# Changing a minibinder against a Clostridium DJ-1/PfpI domain-containing protein

Target sequence: MCDMNVYVLMYDECALFEIILGCYFLKAKYNIITVGIDAEEIRSFEGIKVKCDTLMQNVSSSKGDVVVIPGGNINLINNKSLLRDFLCKSNLSECLFGAICSGVDILKENSLITSNDIDKYSISNVKLGNRFVLAKPNEYVDFALSLGIITNIYESQNDFDETVNFFKLFKEC

Starting binder: RSAADYSEEELEALVDEGFDLVYEQEGNPSEETVAYFEEAAEILEESGNEELYNKITILYSFALQ

Backbone model:
């Protein structure tokens, strides 16, 4: 049963590889919903066309929902006020946030995280907090694992260990 | 201190504090961080709250990587 949603923000030249594994993990307990900002269709940085499930103006996020923000060419985002309104409302609703690459800059530009969070991000591993996961683009596996941790999708320690073994350590389960 | 002395909110706070420690962690966890997770895991195990126990132990194992 999937009562809660993962809202994956989609914009032209966003990097799908950064967030797809996280979506794969979260699908175990969540509905995965692609959200165009103001365009129903985008082309990713990898060259993949995505028809979005919905537009941002149609989303009403709730406590426990997850907002996932891929990196990419964030200068191509035209309707920054709509994005800001969505992020601020989602934050006030106590949504969880996962941001990777320049998606972290989107959170900072909209005052959801601080300069201190950014400074530590540049020299450390994935920043895993109780409502925020921040990652560099090459950390997309740990980003996905961290999203699973804050959403509590793992049924047991063994489930988590098997996931780490397969996807991070490249070992058979 | 016994797990029976903790309210559900206090048990949730144990996990929240664990996340705070991991969020501020640079490199390997400190001895204080390790001791915290060991104690919090014991309390949560004793409490019978399987969901929070799983969450704290998984968080701890991630922090050790």
């Amino acid at each position: 049963m999937c009562d809660m949603n993962v809202y994956v923000l989609m914009y032209d030249e966003c990097a799908l590889f950064e967030i797809i594994l996280g979506c794969y993990f979260l699908k175990a307990k969540y509905n995965i919903i692609t959200v165009g900002i103001d365009a129903e269709e985008i082309r990713s940085f990898e060259g993949i066309k995505v028809k979005c499930d919905t537009l941002m103006q149609n989303v009403s996020s709730s406590k426990g929902d997850v907002v996932v923000i891929p990196g990419g060419n964030i200068n191509l985002i035209n309707n920054k006020s709509l994005l800001r309104d969505f992020l601020c409302k989602s934050n006030l609703s106590e949504c969880l946030f996962g941001a990777i690459c320049s998606g972290v800059d989107i959170l900072k530009e909209n005052s959801l995280i601080t300069s201190n969070d950014i400074d530590k991000y540049s020299i450390s591993n994935v920043k895993l907090g109780n409502r925020f996961v921040l990652a560099k683009p090459n950390e997309y596996v740990d980003f996905a694992l961290s999203l699973g941790i804050i959403t509590n999708i793992y049924e047991s320690q063994n489930d988590f260990d098997e996931t780490v073994n397969f996807f991070k350590l490249f070992k058979e389960c | 201190r016994s797990a029976a002395d903790y309210s559900e909110e206090e048990l949730e706070a144990l996990v929240d504090e664990g996340f705070d420690l991991v969020y501020e962690q640079e490199g390997n966890p400190s001895e204080e961080t390790v001791a915290y997770f060991e104690e919090a895991a014991e309390i949560l195990e004793e409490s019978g709250n399987e969901e929070l126990y799983n969450k704290i132990t998984i968080l701890y194992s991630f922090a050790l990587q």

Every structure and effect described here comes from computer prediction rather than measurement.

## Trial 1: I58F

The starting binder is the current lead. Its I58, in helix 3, rests against target I149, Y154, Q157 and F160. With I58F in place, predicted binding is far weaker. No reliable binding pose emerges, perhaps because the rigid ring does not fit where isoleucine does.

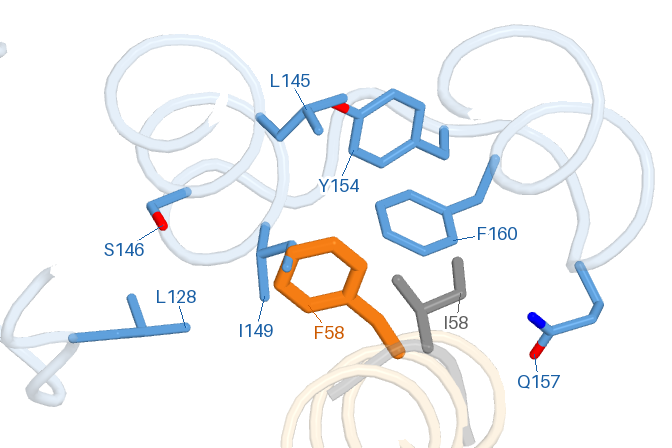
I58F overlaid on the earlier pose near target I149, Y154 and F160, with the old side chain gray, the new one orange and target residues blue. The close-ups each come from a single predicted structure, whose polar contacts are dashed; the text goes by what most predictions agree on, which may be fewer bonds.

## Trial 2: V22L

V22L lengthens a helix 1 side chain that touches target L128. This binder is predicted to hold much more loosely than the current lead. Its placement is uncertain, and the extra bulk may crowd L128 or the binder's own helices.

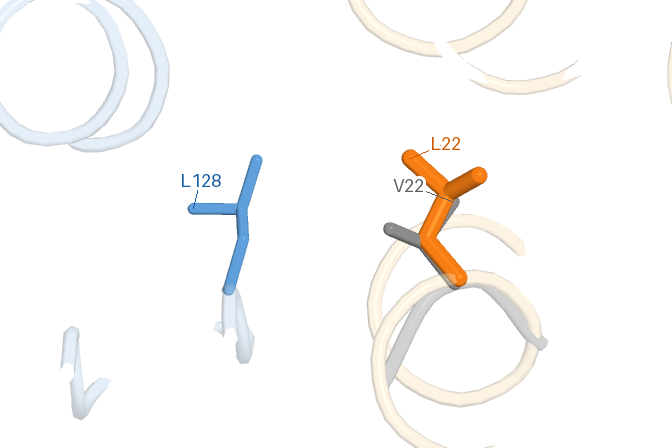
V22L overlaid on the earlier pose beside target L128.

## Trial 3: E26W and T33A

E26W replaces a loop residue that grazes target K120, while T33A alters a helix 2 residue with no lasting target contact. The computed verdict is unfavorable. W26 reaches target N125 and D142, A33 stays uninvolved, and binder F62 gains target L145. However, binder Y23 loses its backbone hydrogen bond to K127 and its contact with L128, and binder Q65 loses K168. These losses may outweigh the gains, though neither change is tested alone.

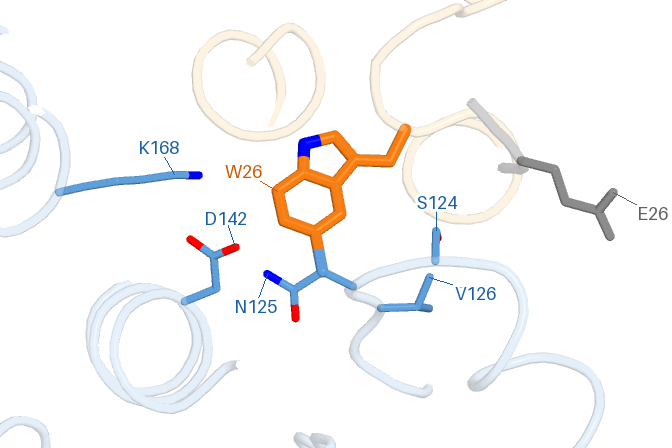
E26W near target N125 and D142, with the old binder overlaid on the new pose.

## Trial 4: F62N

Binder F62, in helix 3, lies against target L128, D142, I149 and F160. With F62N, modelled binding is far weaker. No dependable pose results, and a small polar amide probably cannot cover this largely hydrophobic patch.

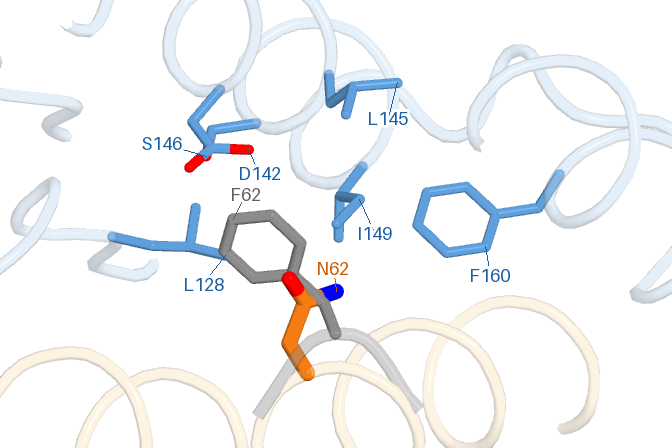
F62N overlaid on the earlier pose among target L128, I149 and F160.

## Trial 5: V22A

V22A shortens the binder's valine beside target L128. The prediction is a much looser binder, with no clear placement. Since leucine also fares badly, the position seems to need valine's size and branched shape.

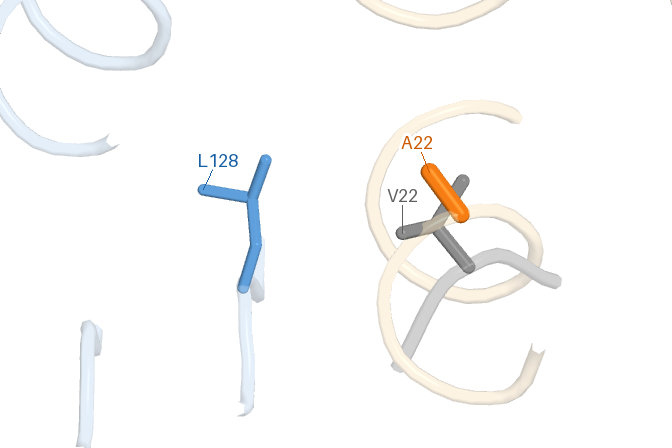
V22A overlaid on the earlier pose beside target L128.

## Trial 6: N54Y

N54Y puts a large ring in helix 3, where asparagine only brushes target E155 and S156. The predicted effect is strongly unfavorable. The pose is too uncertain for contacts to explain why, although a lightly touching position may still lack spare room.

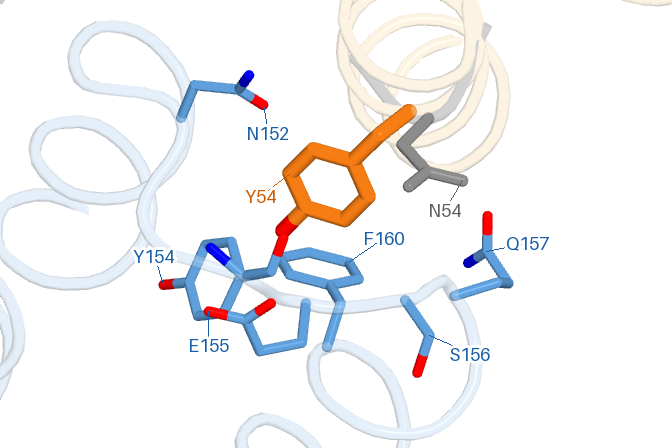
N54Y overlaid on the earlier pose near target E155 and S156.

## Trial 7: F19K

Binder F19, in helix 1, covers target L128, G129, N130, I149 and I150. With F19K, binding is expected to be far weaker. No trustworthy pose appears, plausibly because burying a charge against leucine and isoleucine is costly.

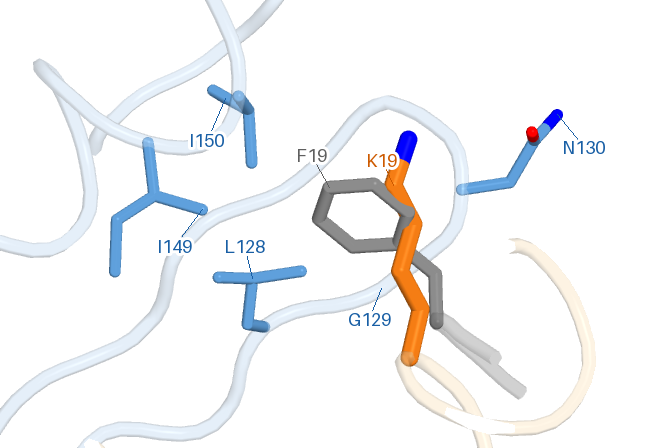
F19K with target L128, N130, I149 and I150.

## Trial 8: F19M and Y23W

F19M places a flexible, nonpolar side chain on that same patch. Y23W replaces a helix 1 tyrosine that hydrogen-bonds to target D117, makes a backbone hydrogen bond to K127 and touches L128 and G129. The binder is predicted to be tighter and becomes the current lead.

W23 gives up the D117 hydrogen bond but keeps the other contacts, reaches target F132 and L134, and adds a backbone-to-backbone hydrogen bond with L128. M19 loses target I149, while binder D16 and D20 gain hydrogen bonds to target N130. The broader tryptophan ring may drive the gain, but this trial cannot separate the changes.

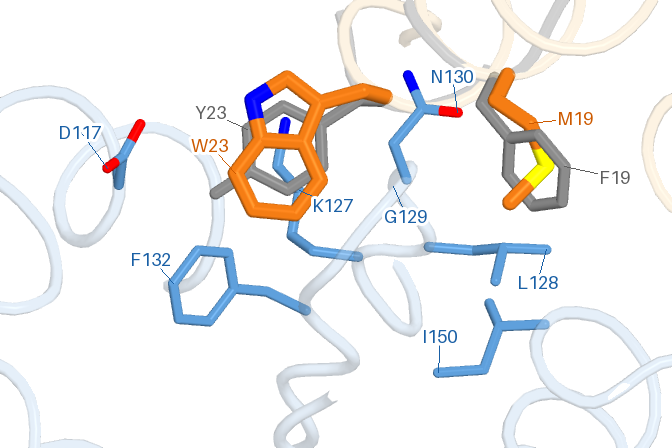
F19M and Y23W with target D117, L128, N130 and F132.

## Trial 9: W23Y

W23Y keeps M19 but removes the indole that reaches target F132 and L134. The computed verdict is strongly unfavorable. Y23 touches only target K120 and K127. Binder E24 also leans on K120, but M19 loses target G129 and I150, and D16 loses its bond to N130. Tryptophan therefore appears to help seat this stretch of helix 1.

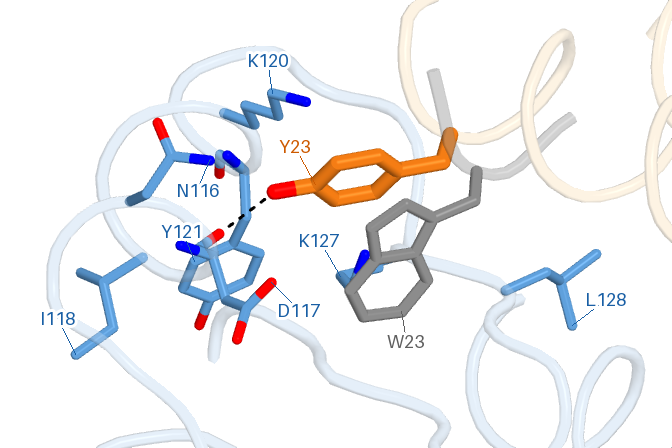
W23Y with target D117, K120, K127 and L128.

## Trial 10: I58R

Binder I58 nestles among target I149, Y154, Q157 and F160, with a backbone hydrogen bond to Q157. With I58R, predicted binding is far weaker than for the current lead. As with phenylalanine, no convincing pose forms, suggesting that this site needs a compact, nonpolar side chain.

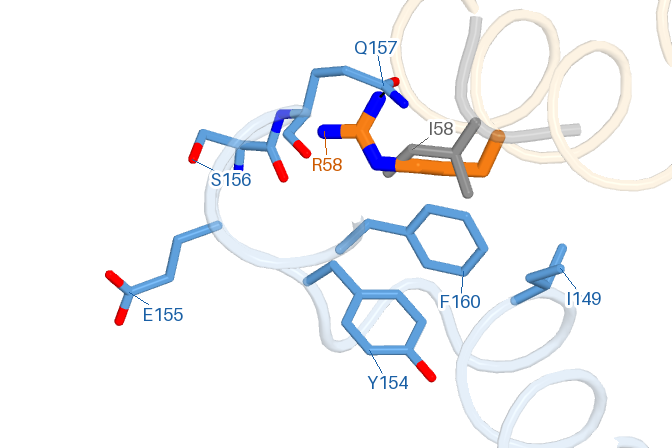
I58R with target I149, Y154, Q157 and F160.

## Trial 11: F62I

F62I swaps the binder's ring against target L128, I149 and F160 for a smaller, branched hydrophobe. A much looser binder is predicted, and its position is unresolved. Together with F62N, this suggests that the ring's reach and flat face matter beyond simple hydrophobicity.

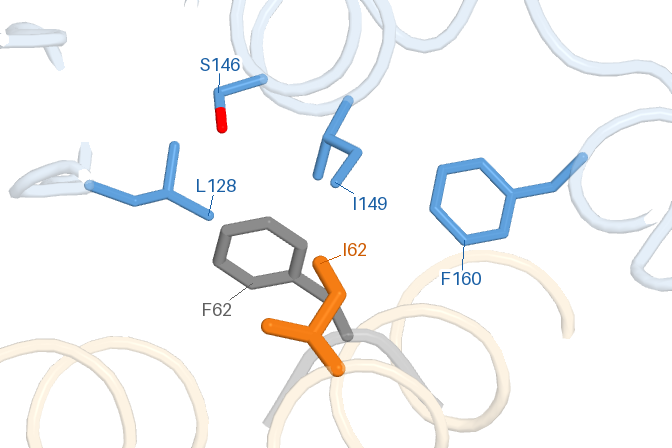
F62I with target L128, I149 and F160.

## Trial 12: K55Y

K55Y replaces a helix 3 lysine lying against target N152. The modelled effect is unfavorable. Y55 keeps N152, touches target I149 and hydrogen-bonds to its backbone, and binder I58 gains S156. Meanwhile, binder M19 loses I150 and binder E24 loses its salt bridge to K120. The local gain may come at the expense of helix 1.

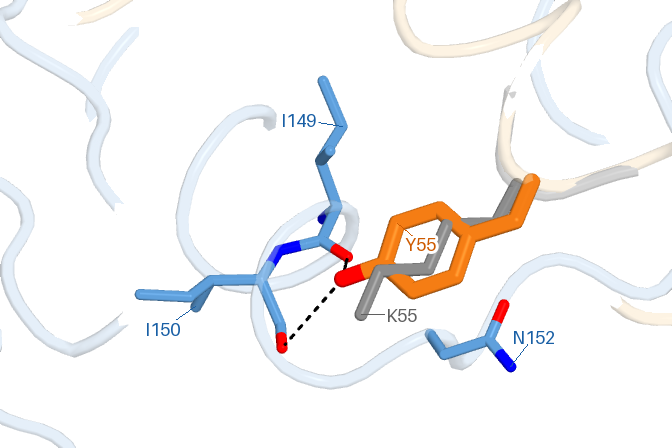
K55Y with target I149, I150 and N152.

## Trial 13: N54I and Q65A

In the current lead, N54 hydrogen-bonds to the backbone of target E155, and the terminal Q65 bonds to target K168. With N54I and Q65A, computed binding is weaker. I54 rests against target E155 and S156, while A65 makes no persistent contact. The lost hydrogen bonds are a likely cause, though each change's share is unknown.

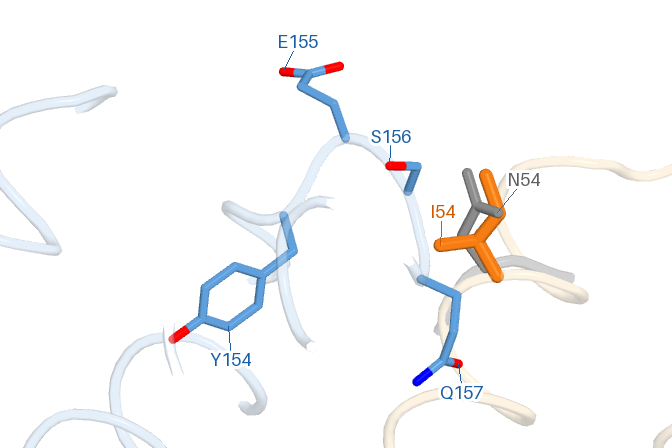
N54I with target E155 and S156.

## Trial 14: K55A

K55A trims the binder's side chain beside target N152 to a methyl group. This binder is expected to be far looser than the current lead. It has no well-defined pose, possibly because alanine is too short to reach the target.

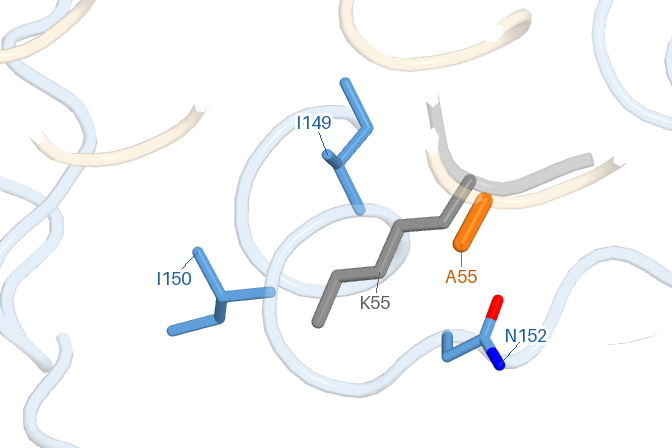
K55A with target I149, I150 and N152.

## Trial 15: K55R

K55R exchanges the same lysine, next to target N152, for another long, positive residue. The predicted verdict is favorable, and the change joins the current lead. R55 touches N152 just as lysine does, so the contacts do not explain the gain.

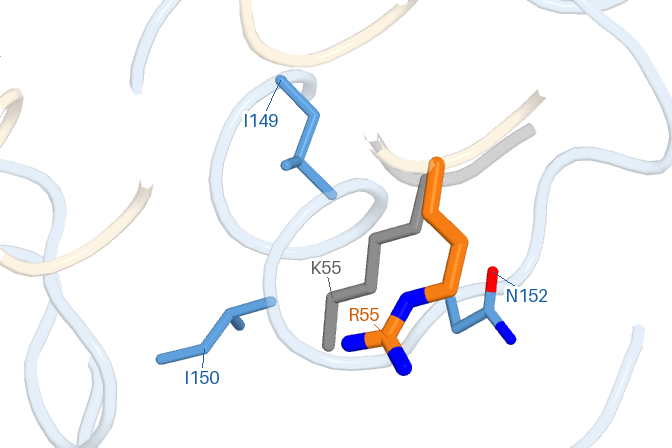
K55R with target I149, I150 and N152.

## Trial 16: M19F

Binder M19 touches target L128, G129, N130 and I150. With M19F restoring the original ring, predicted binding is stronger, and this design becomes the current lead. F19 keeps those contacts and regains target I149, while binder R55 now hydrogen-bonds to the I149 backbone. Phenylalanine probably fills the patch better, which suggests that Y23W supplies the gain in trial 8.

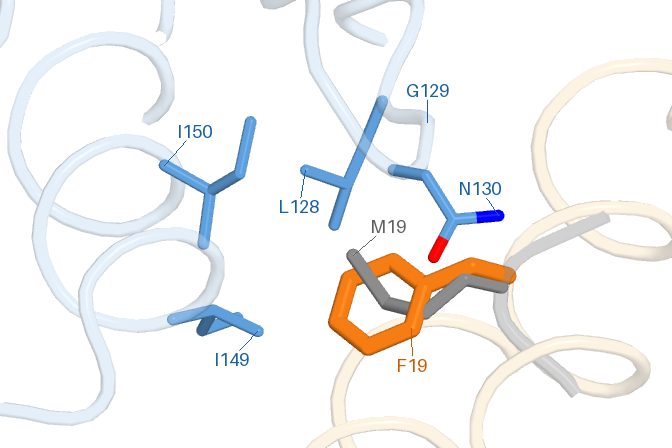
M19F with target L128, N130, I149 and I150.

## Trial 17: W23Y and E24Q

W23Y removes the binder's indole from target F132 and L134, and E24Q neutralizes the salt bridge partner of target K120. The prediction is a far looser binder than the current lead. Y23 hydrogen-bonds to target D117 but loses F132, L134 and the backbone bond with L128, and Q24 holds no stable contact. Both changes may contribute, and trial 9 points to a cost from losing tryptophan alone.

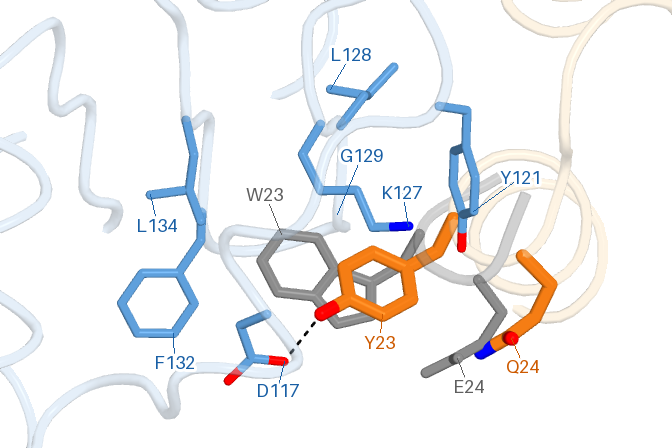
W23Y and E24Q with target D117, L128, F132 and L134.

## The design with Y23W and K55R

The best design comes from trial 16. It differs from the start only by Y23W and K55R, and is predicted to bind far better.

Final binder: RSAADYSEEELEALVDEGFDLVWEQEGNPSEETVAYFEEAAEILEESGNEELYNRITILYSFALQ

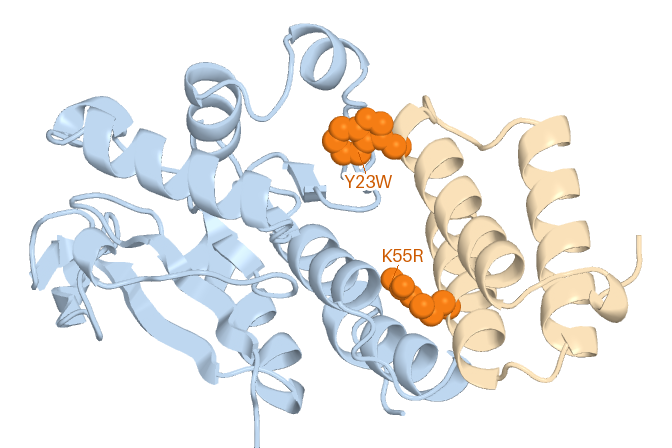
The final complex, with the target pale blue, the binder pale orange and the Y23W and K55R side chains as orange spheres.

## What this target wants from a binder

The predictions favor closely fitted nonpolar side chains around target L128, I149 and F160. On the binder, that means phenylalanine at 19 and 62, isoleucine at 58 and valine retained at 22. Tryptophan at 23 extends the interface to target F132 and L134, and is preferred even though tyrosine can hydrogen-bond to D117.

Around this core, the favored design is polar. Arginine is the best residue tried at 55, beside target N152 and the I149 backbone. Binder E24 pairs with target K120, and hydrogen bonds link binder D16 and D20 to N130, E51 to N152, T57 and S61 to Q157, and Q65 to K168, although none of these residues is changed alone.

The predictions argue against positive charge at 19 or 58, smaller side chains at 22, 55 or 62, leucine at 22, and the rings tried at 54, 55 and 58. They also caution against gaining a local contact while established ones are lost elsewhere.